# Substitutions in a minibinder against small ribosomal subunit protein bS6

The target is small ribosomal subunit protein bS6 from unclassified Deltaproteobacteria.

Target sequence: MGEMSGRRNGMRYYETIFIVHPNLNDEECKDVVRKFGGLLERYKGVLVKVEEWGNQRLAYQVKKSDRGYFVLMGYCAESGLVPELERDLKLDDRVLKFQTVKVSDHADPNELIQKQNEGKKQEVSEAPAPVPSQVPAEEPAEEVKADGL

Starting binder sequence: QRRRLRRRARRYARFYFRMGEQQLRRGDRSNPDEDAEAIFREVLAMARETLREMARQGSPEARALLRVLRRNGGRRPFSEDELREMRRYLRRQ

In silico complex, binder last:
Amino acid sequence: MGEMSGRRNGMRYYETIFIVHPNLNDEECKDVVRKFGGLLERYKGVLVKVEEWGNQRLAYQVKKSDRGYFVLMGYCAESGLVPELERDLKLDDRVLKFQTVKVSDHADPNELIQKQNEGKKQEVSEAPAPVPSQVPAEEPAEEVKADGL
Amino acid sequence: QRRRLRRRARRYARFYFRMGEQQLRRGDRSNPDEDAEAIFREVLAMARETLREMARQGSPEARALLRVLRRNGGRRPFSEDELREMRRYLRRQ
Repeated sequence: MGEMSGRRNGMRYYETIFIVHPNLNDEECKDVVRKFGGLLERYKGVLVKVEEWGNQRLAYQVKKSDRGYFVLMGYCAESGLVPELERDLKLDDRVLKFQTVKVSDHADPNELIQKQNEGKKQEVSEAPAPVPSQVPAEEPAEEVKADGL
Repeated sequence: QRRRLRRRARRYARFYFRMGEQQLRRGDRSNPDEDAEAIFREVLAMARETLREMARQGSPEARALLRVLRRNGGRRPFSEDELREMRRYLRRQ
């Protein structure tokens, strides 16, 4: 299990989403995640998960880009880590925007990692769908430009 | 694939809900952070797009949550009722 997880009283669970430059390749994205995961570890945080939401067309332009690559990191930390993480996100030119949400005031990192690993075993085999062609055509409603919300 | 679509919808809706719940707890309705608001709106757009696909595939839960998201419009803080309905959706998933 995680070597430090049982000793980290006062840990909270956070999720930070950040948008990276859409031209980053897979290795560059991994470098971004590795950098901020390393920061978390340096400040005694625990990375629980990384979800790459992928390249998305932005409904609202962000720093003159109409696309961005979205990454979510879930992590346990004492509250003082979050300002440090966000300062480094702000200074990294590869990061267009970011936002952090506190999900829980009390977290057990070992339990969260174990729960994540159990969920991953069940999902691992699904990544290689060939497939946007299996997603039904969008509704005839022609939602382009007229976001009806 | 339906599984992958459902996973995406859950991820987007979950984060959108969590941002909305944080805004409500802070009580700040009058002066939103521009960067936070930008992320909030983009995640809403992704959640809507994915839920629309699920609704086209026949998911009544996706249709119900789309009505909540449409009423809110991403331009105001969530009401308590809206947060409750989103919590119900996320627990069922």

All structures and binding effects described here are computed predictions rather than measurements.

## Y12I and R56Y

Combining Y12I and R56Y gives a large predicted loss against the starting design. Binder Y12, in helix 1, originally rests against target W53 and hydrogen-bonds to target Q56, while binder R56 in helix 2 has no lasting partner. The variant cannot be placed reliably on the target. Isoleucine lacks both ring and hydroxyl, making Y12I the likelier cause, though the pair does not isolate it.

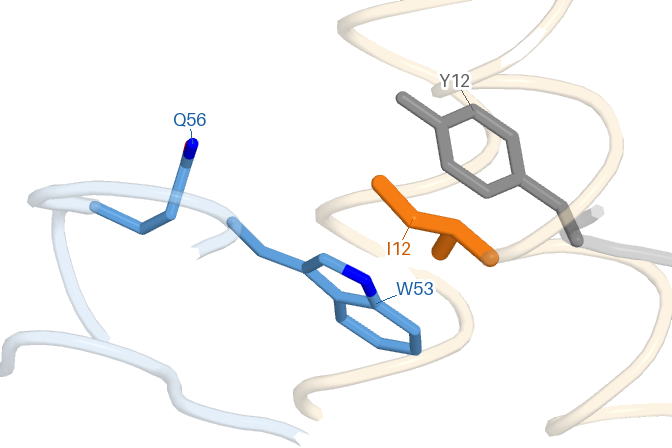
Y12I near target W53 and Q56, with the old side chain in gray, the new one in orange and target residues in blue. Only one of the repeated predictions is pictured each time, with dashes for its possible hydrogen bonds; a bond that most other predictions lack is treated as absent in the text.

## F15A

F15A underperforms the starting design in silico. From helix 1, binder F15 reaches across target E15, I17, W53, L72 and V101. Alanine keeps only the W53 contact, and the binder moves. A methyl group is probably too small to cover this largely hydrophobic patch of the target's sheet.

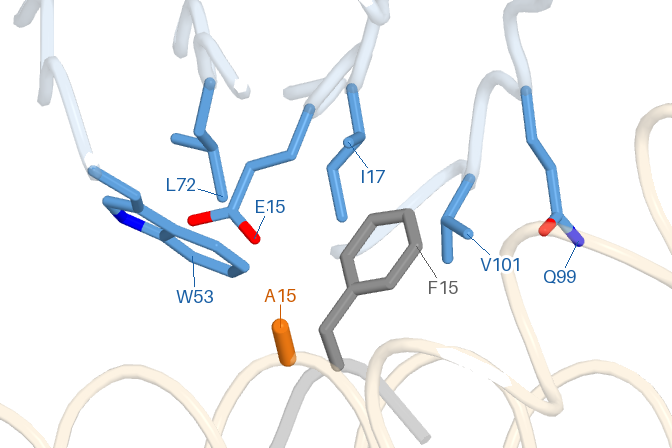
F15A with target E15, I17, W53, L72, Q99 and V101.

## M46I

M46I brings a large predicted loss relative to the starting design. Binder M46, in helix 2, lies against target W53, Q56 and F70; with isoleucine there, no dependable binding arrangement emerges. Both residues are hydrophobic and similar in size, which suggests that shape matters: flexible, unbranched methionine may fit where a side chain branched near the backbone cannot.

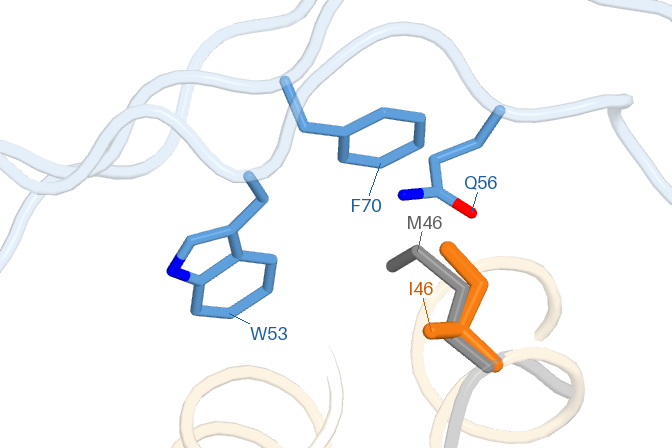
M46I laid onto the earlier design's pose, with target W53, Q56 and F70.

## D35E and M46T

With D35E and M46T, the binder underperforms the starting design in silico by a wide margin. In the original helix 2, D35 forms a salt bridge with target K97 and M46 meets target W53, Q56 and F70. The variant's placement is uncertain. Glutamate preserves the charge, whereas threonine is short, polar and branched like isoleucine, so suspicion falls mainly on M46T without clearing D35E.

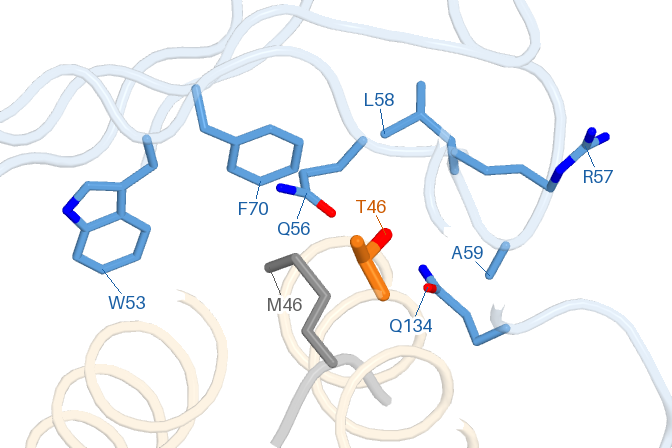
M46T amid target residues including W53, Q56, L58 and F70.

## F15Y and D35E

Pairing F15Y with D35E produces a large predicted loss against the starting design. Binder F15's hydrophobic contacts and binder D35's salt bridge to target K97 give way to a poorly defined complex. Both substitutions look conservative, but a hydroxyl can be costly to bury and a longer acid can misalign a salt bridge. Either or both could be responsible.

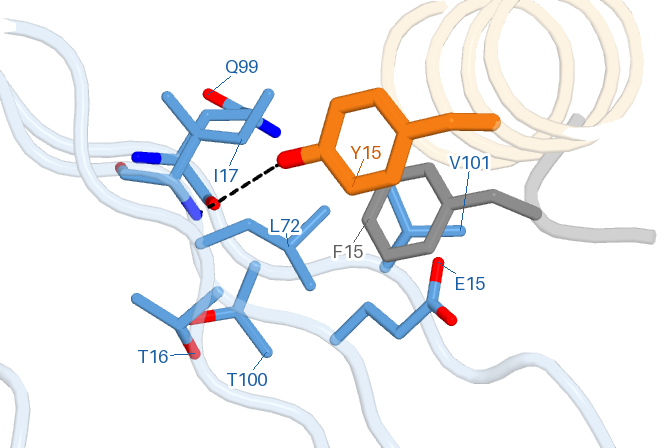
F15Y amid target residues including I17, L72, Q99 and V101.

## R56Q and R70Q

The variant carrying R56Q and R70Q is about level with the starting design in silico and is not kept. Binder position 56 has no consistent contact before or after, and position 70, in helix 3, loses its contact with target L149. The binder shifts, and its R7 gains a salt bridge to target E123. Both replaced arginines seem dispensable, although opposing effects could cancel.

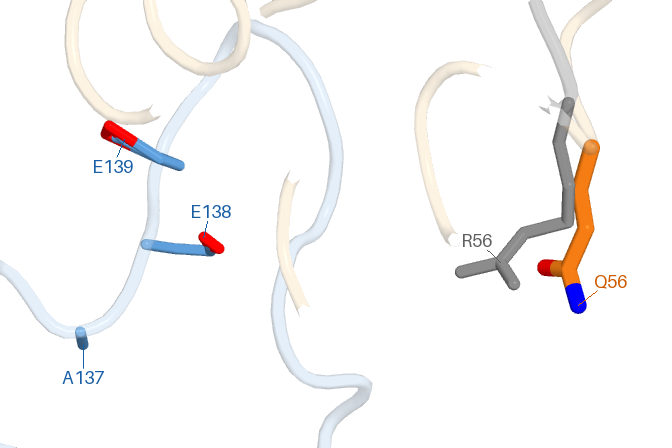
R56Q with target A137, E138 and E139.

## Q22R

Q22R results in a predicted loss compared with the starting design. Binder Q22, in the loop after helix 1, leans on target V101 and hydrogen-bonds to the backbone of target K102. In a shifted complex, arginine bonds to the backbone of target V103 instead and gives up V101. Glutamine's length may be better suited to making both kinds of contact at once.

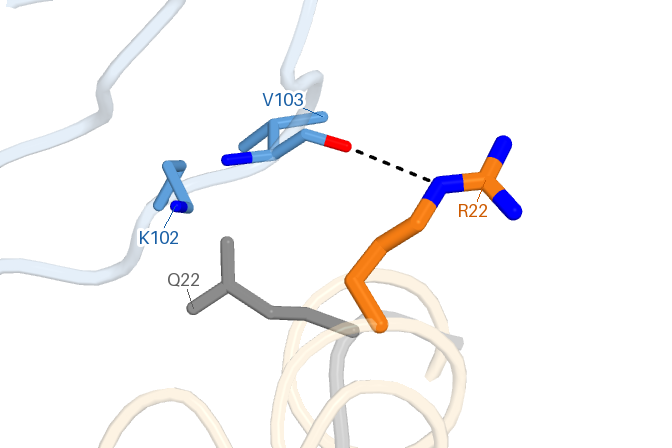
Q22R with target K102 and V103, the old binder laid onto the new pose.

## F15E and E42M

Together, F15E and E42M heavily underperform the starting design in silico. Binder E42, in helix 2, originally lies along target L58, A59 and F70 and hydrogen-bonds to the backbone of A59 and Y60. The variant finds no reliable placement. Methionine cannot reproduce a carboxylate's hydrogen bonds, and F15E puts a charge against a mostly nonpolar patch, so either substitution could plausibly do harm.

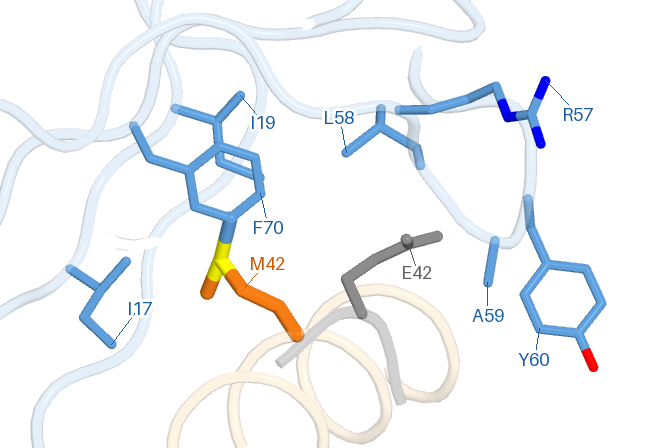
E42M amid target residues including L58, A59, Y60 and F70.

## E42D

E42D delivers a predicted gain over the starting design and is carried forward in the best design so far. Binder D42 retains contact with target L58 and F70 and the hydrogen bond to the A59 backbone. It loses the bond to target Y60 but adds a salt bridge with target K97. As the binder resettles, its D35 loses the K97 salt bridge and its M19 leaves target V101. The shorter acid appears well placed to engage both the target's loop and the lysine.

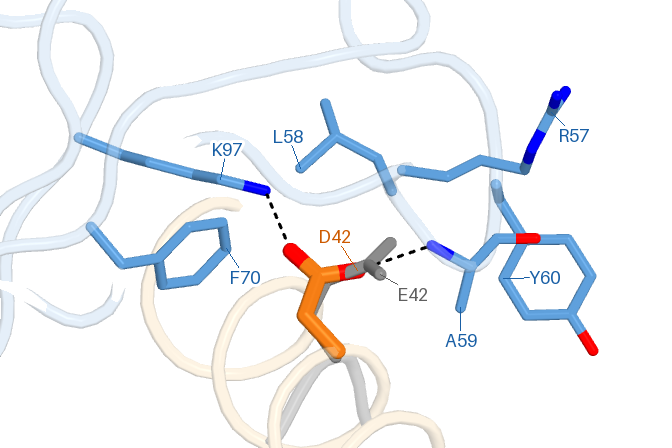
E42D with target R57, L58, A59, Y60, F70 and K97.

## F15R and Q22E

Adding F15R and Q22E to the E42D design causes a large predicted loss. Beforehand, binder F15 covers the hydrophobic patch, while binder Q22 touches target V101 and bonds to the backbone of T100 and K102. Afterwards, the complex is too uncertain to read. Arginine would bury a charge, and glutamate lacks glutamine's hydrogen-bond donor; their effects cannot be separated here.

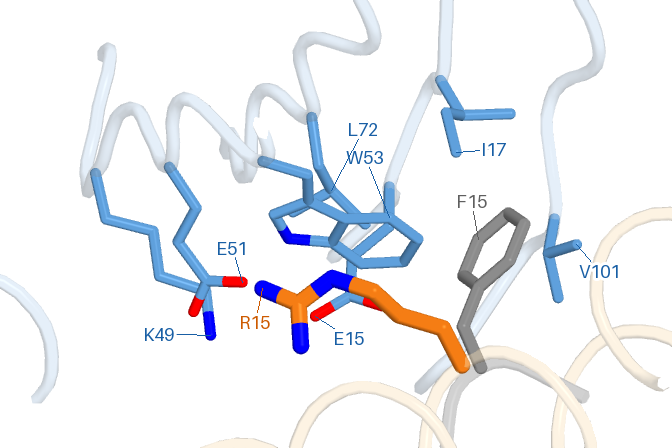
F15R laid onto the earlier design's pose, with target residues including I17, W53, L72 and V101.

## Y12K

In silico, Y12K greatly underperforms the best design so far. Lysine still lies against target W53 but loses tyrosine's hydrogen bond to target Q56. The binder also moves: its R18 leaves target E15 and V103, its I39 leaves target I17, and its R11 approaches the like-charged target K49. New contacts from binder R18 and M19 to target V101 do not compensate. Tyrosine may therefore help align the wider interface.

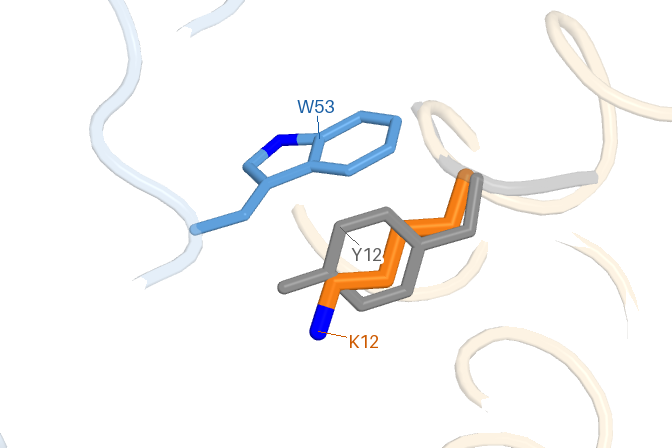
Y12K with target W53, the old binder laid onto the new pose.

## Y12L and F15Y

A variant with Y12L and F15Y shows a large predicted loss against the E42D design. In the repositioned binder, L12 touches target W53 without bonding to target Q56. Binder Y15 keeps phenylalanine's partners and adds a hydrogen bond to the backbone of target Q99. That extra bond does not rescue the pair. Losing Y12 is a plausible cause, but F15Y may contribute.

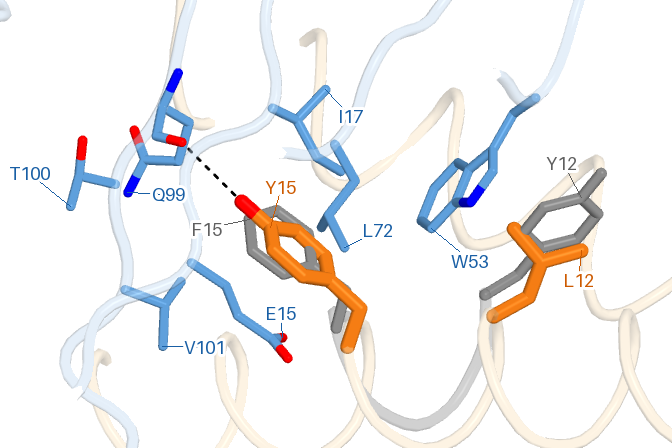
F15Y and Y12L with target residues including I17, W53, Q99 and V101.

## Q22M and A36N

Q22M with A36N underperforms the best design so far in silico, and the gap is large. The binder shifts, and its M22 stays against target V101 but loses the backbone hydrogen bonds to T100 and K102. In helix 2, binder A36 only grazes target Q99, and asparagine merely brushes F98 and Q99. The missing bonds offer a likely explanation, though asparagine may also weaken the helix.

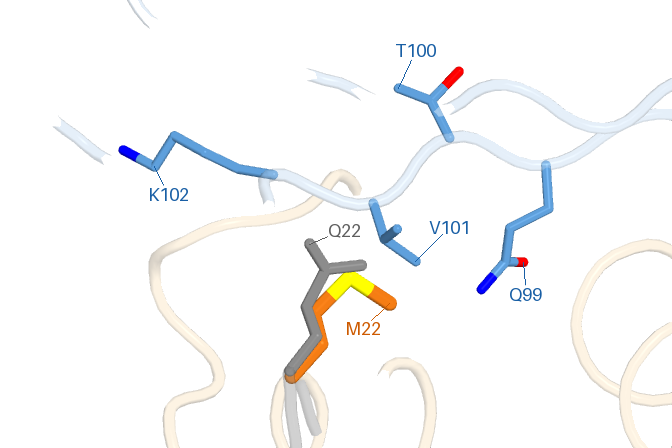
Q22M with target Q99, T100, V101 and K102, the old binder laid onto the new pose.

## A45Q and D81E

A45Q and D81E yield a large predicted gain over the E42D design, and both join it in the best design so far. Binder A45, in helix 2, has no regular partner, whereas glutamine reaches the backbone of target R57 and forms a hydrogen bond. Binder position 81, in helix 4, makes no sustained contact with either side chain. The binder adjusts, and its Q22 loses the bond to target T100. The new bond makes A45Q the likelier contributor, but neither substitution is tested alone.

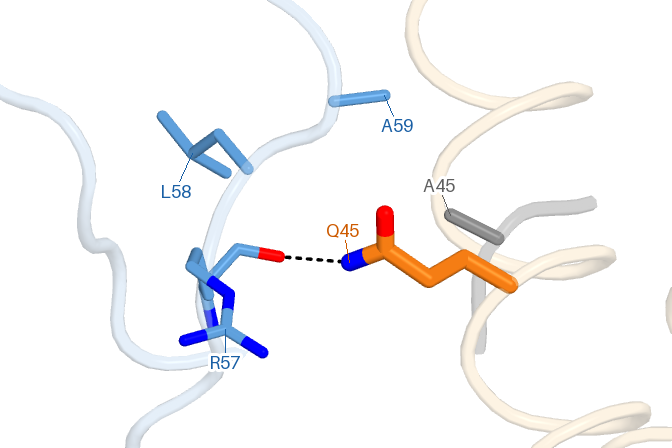
A45Q with target R57, L58 and A59.

## F40N

For F40N, the result is a large predicted loss against the best design so far. Neither residue at this helix 2 position holds a contact with the target, so direct contacts do not explain it. The binder does shift, and phenylalanine may support its fold in a way that small, polar asparagine cannot.

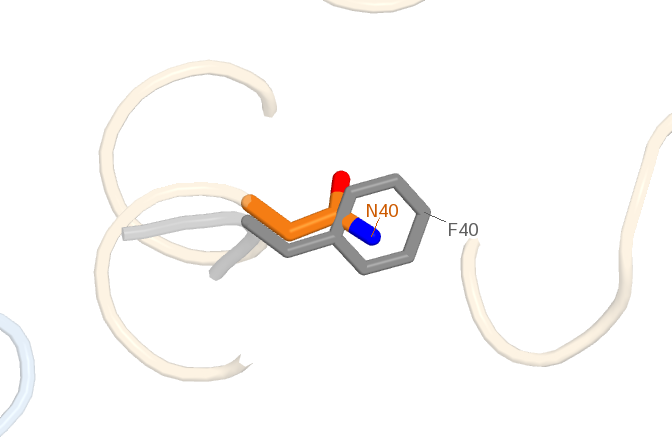
F40N, with no target residue close enough to be drawn.

## G73R

G73R leaves predicted binding essentially unchanged from the best design so far and is not retained. This binder loop position has no persistent target partner as glycine or arginine. The binder moves and its R7 gains a salt bridge with target E123, a pairing that again comes with no evident benefit.

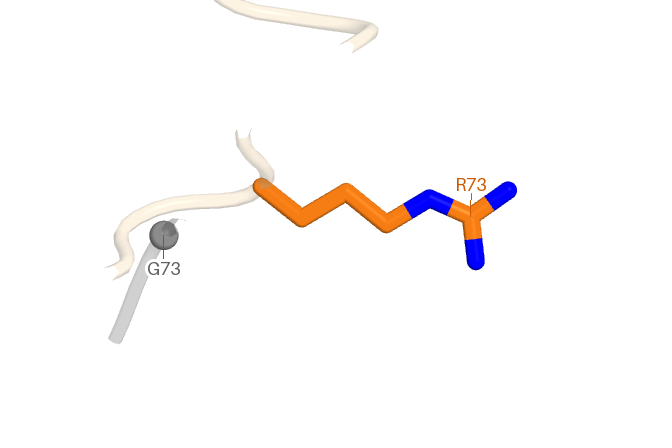
G73R, with no target residue near enough to show.

## R25Y and E37Q

The combination of R25Y and E37Q underperforms the best design so far in silico. Binder loop residue R25 skims target Q99, a contact that tyrosine does not maintain, and position 37 in helix 2 has no stable partner either way. The binder shifts, but these small contact changes leave the loss largely unexplained.

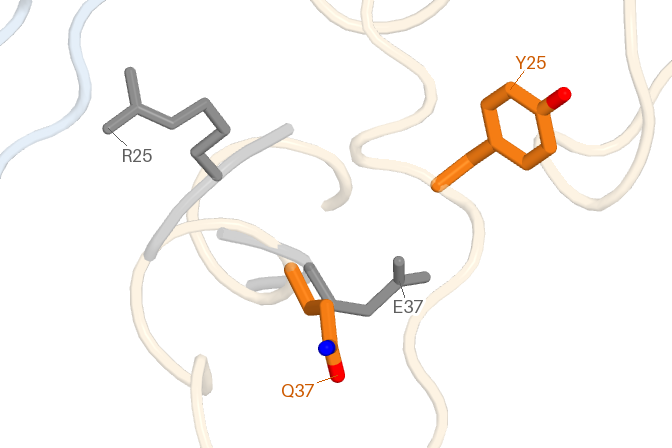
R25Y and E37Q, the old binder laid onto the new pose, with no target residue close enough to be drawn.

## R75D

R75D leads to a large predicted loss relative to the best design so far. Neither side chain at this loop position engages the target consistently, and in the shifted complex binder Q22 even regains its bond to the target T100 backbone. The contacts do not account for the outcome; reversing the charge might disturb the binder's own structure or its longer-range electrostatics.

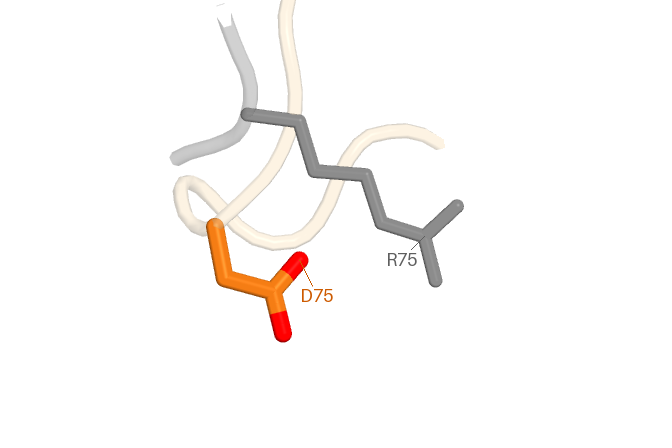
R75D, with no target residue near enough to show.

## The design with E42D, A45Q and D81E

The best design overall carries E42D, A45Q and D81E. It far outperforms the starting design in silico, and its interface is predicted with confidence.

Final binder sequence: QRRRLRRRARRYARFYFRMGEQQLRRGDRSNPDEDAEAIFRDVLQMARETLREMARQGSPEARALLRVLRRNGGRRPFSEEELREMRRYLRRQ

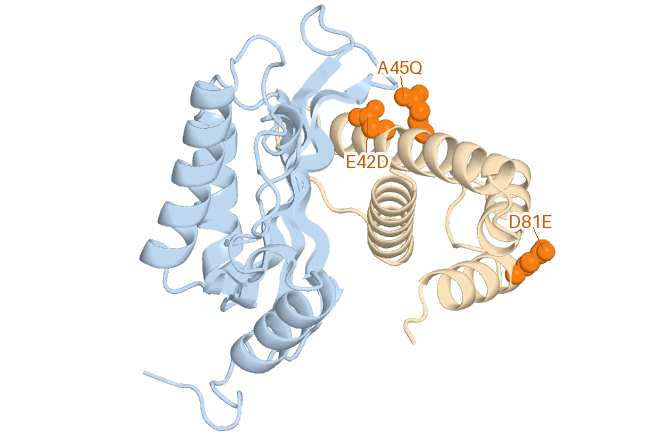
The whole final complex, with the target pale blue, the binder pale orange and side chains that differ from the start as orange spheres.

## What the predictions favor against bS6

The predictions favor a binder whose helices 1 and 2 cover the hydrophobic face of the target's sheet, around I17, W53, F70, L72 and V101. On the binder, that means phenylalanine at 15 for nonpolar bulk, tyrosine at 12 to meet target W53 and bond to Q56, and flexible methionine at 46. Binder I39 and V43 also lie on this face, and binder R11 and R18 form salt bridges with target E51 and E15, although no variant tests those positions.

Around that core, the favored residues are polar ones of suitable length to reach the target's backbone. Binder Q22 bonds to target K102, and binder D42 bonds to target A59 while pairing with the charge of K97. Binder Q45 bonds to target R57, with the caveat that its predicted gain is seen only together with D81E.

The predictions argue against shrinking binder F15, putting lysine at 12 or arginine at 22, and placing a branched side chain at 46. Charged residues and tyrosine at 15 also fare badly, though only paired substitutions test them. Binder F40 and R75 are worth keeping as well: neither has a lasting contact with the target, yet F40N and R75D each bring a large predicted loss.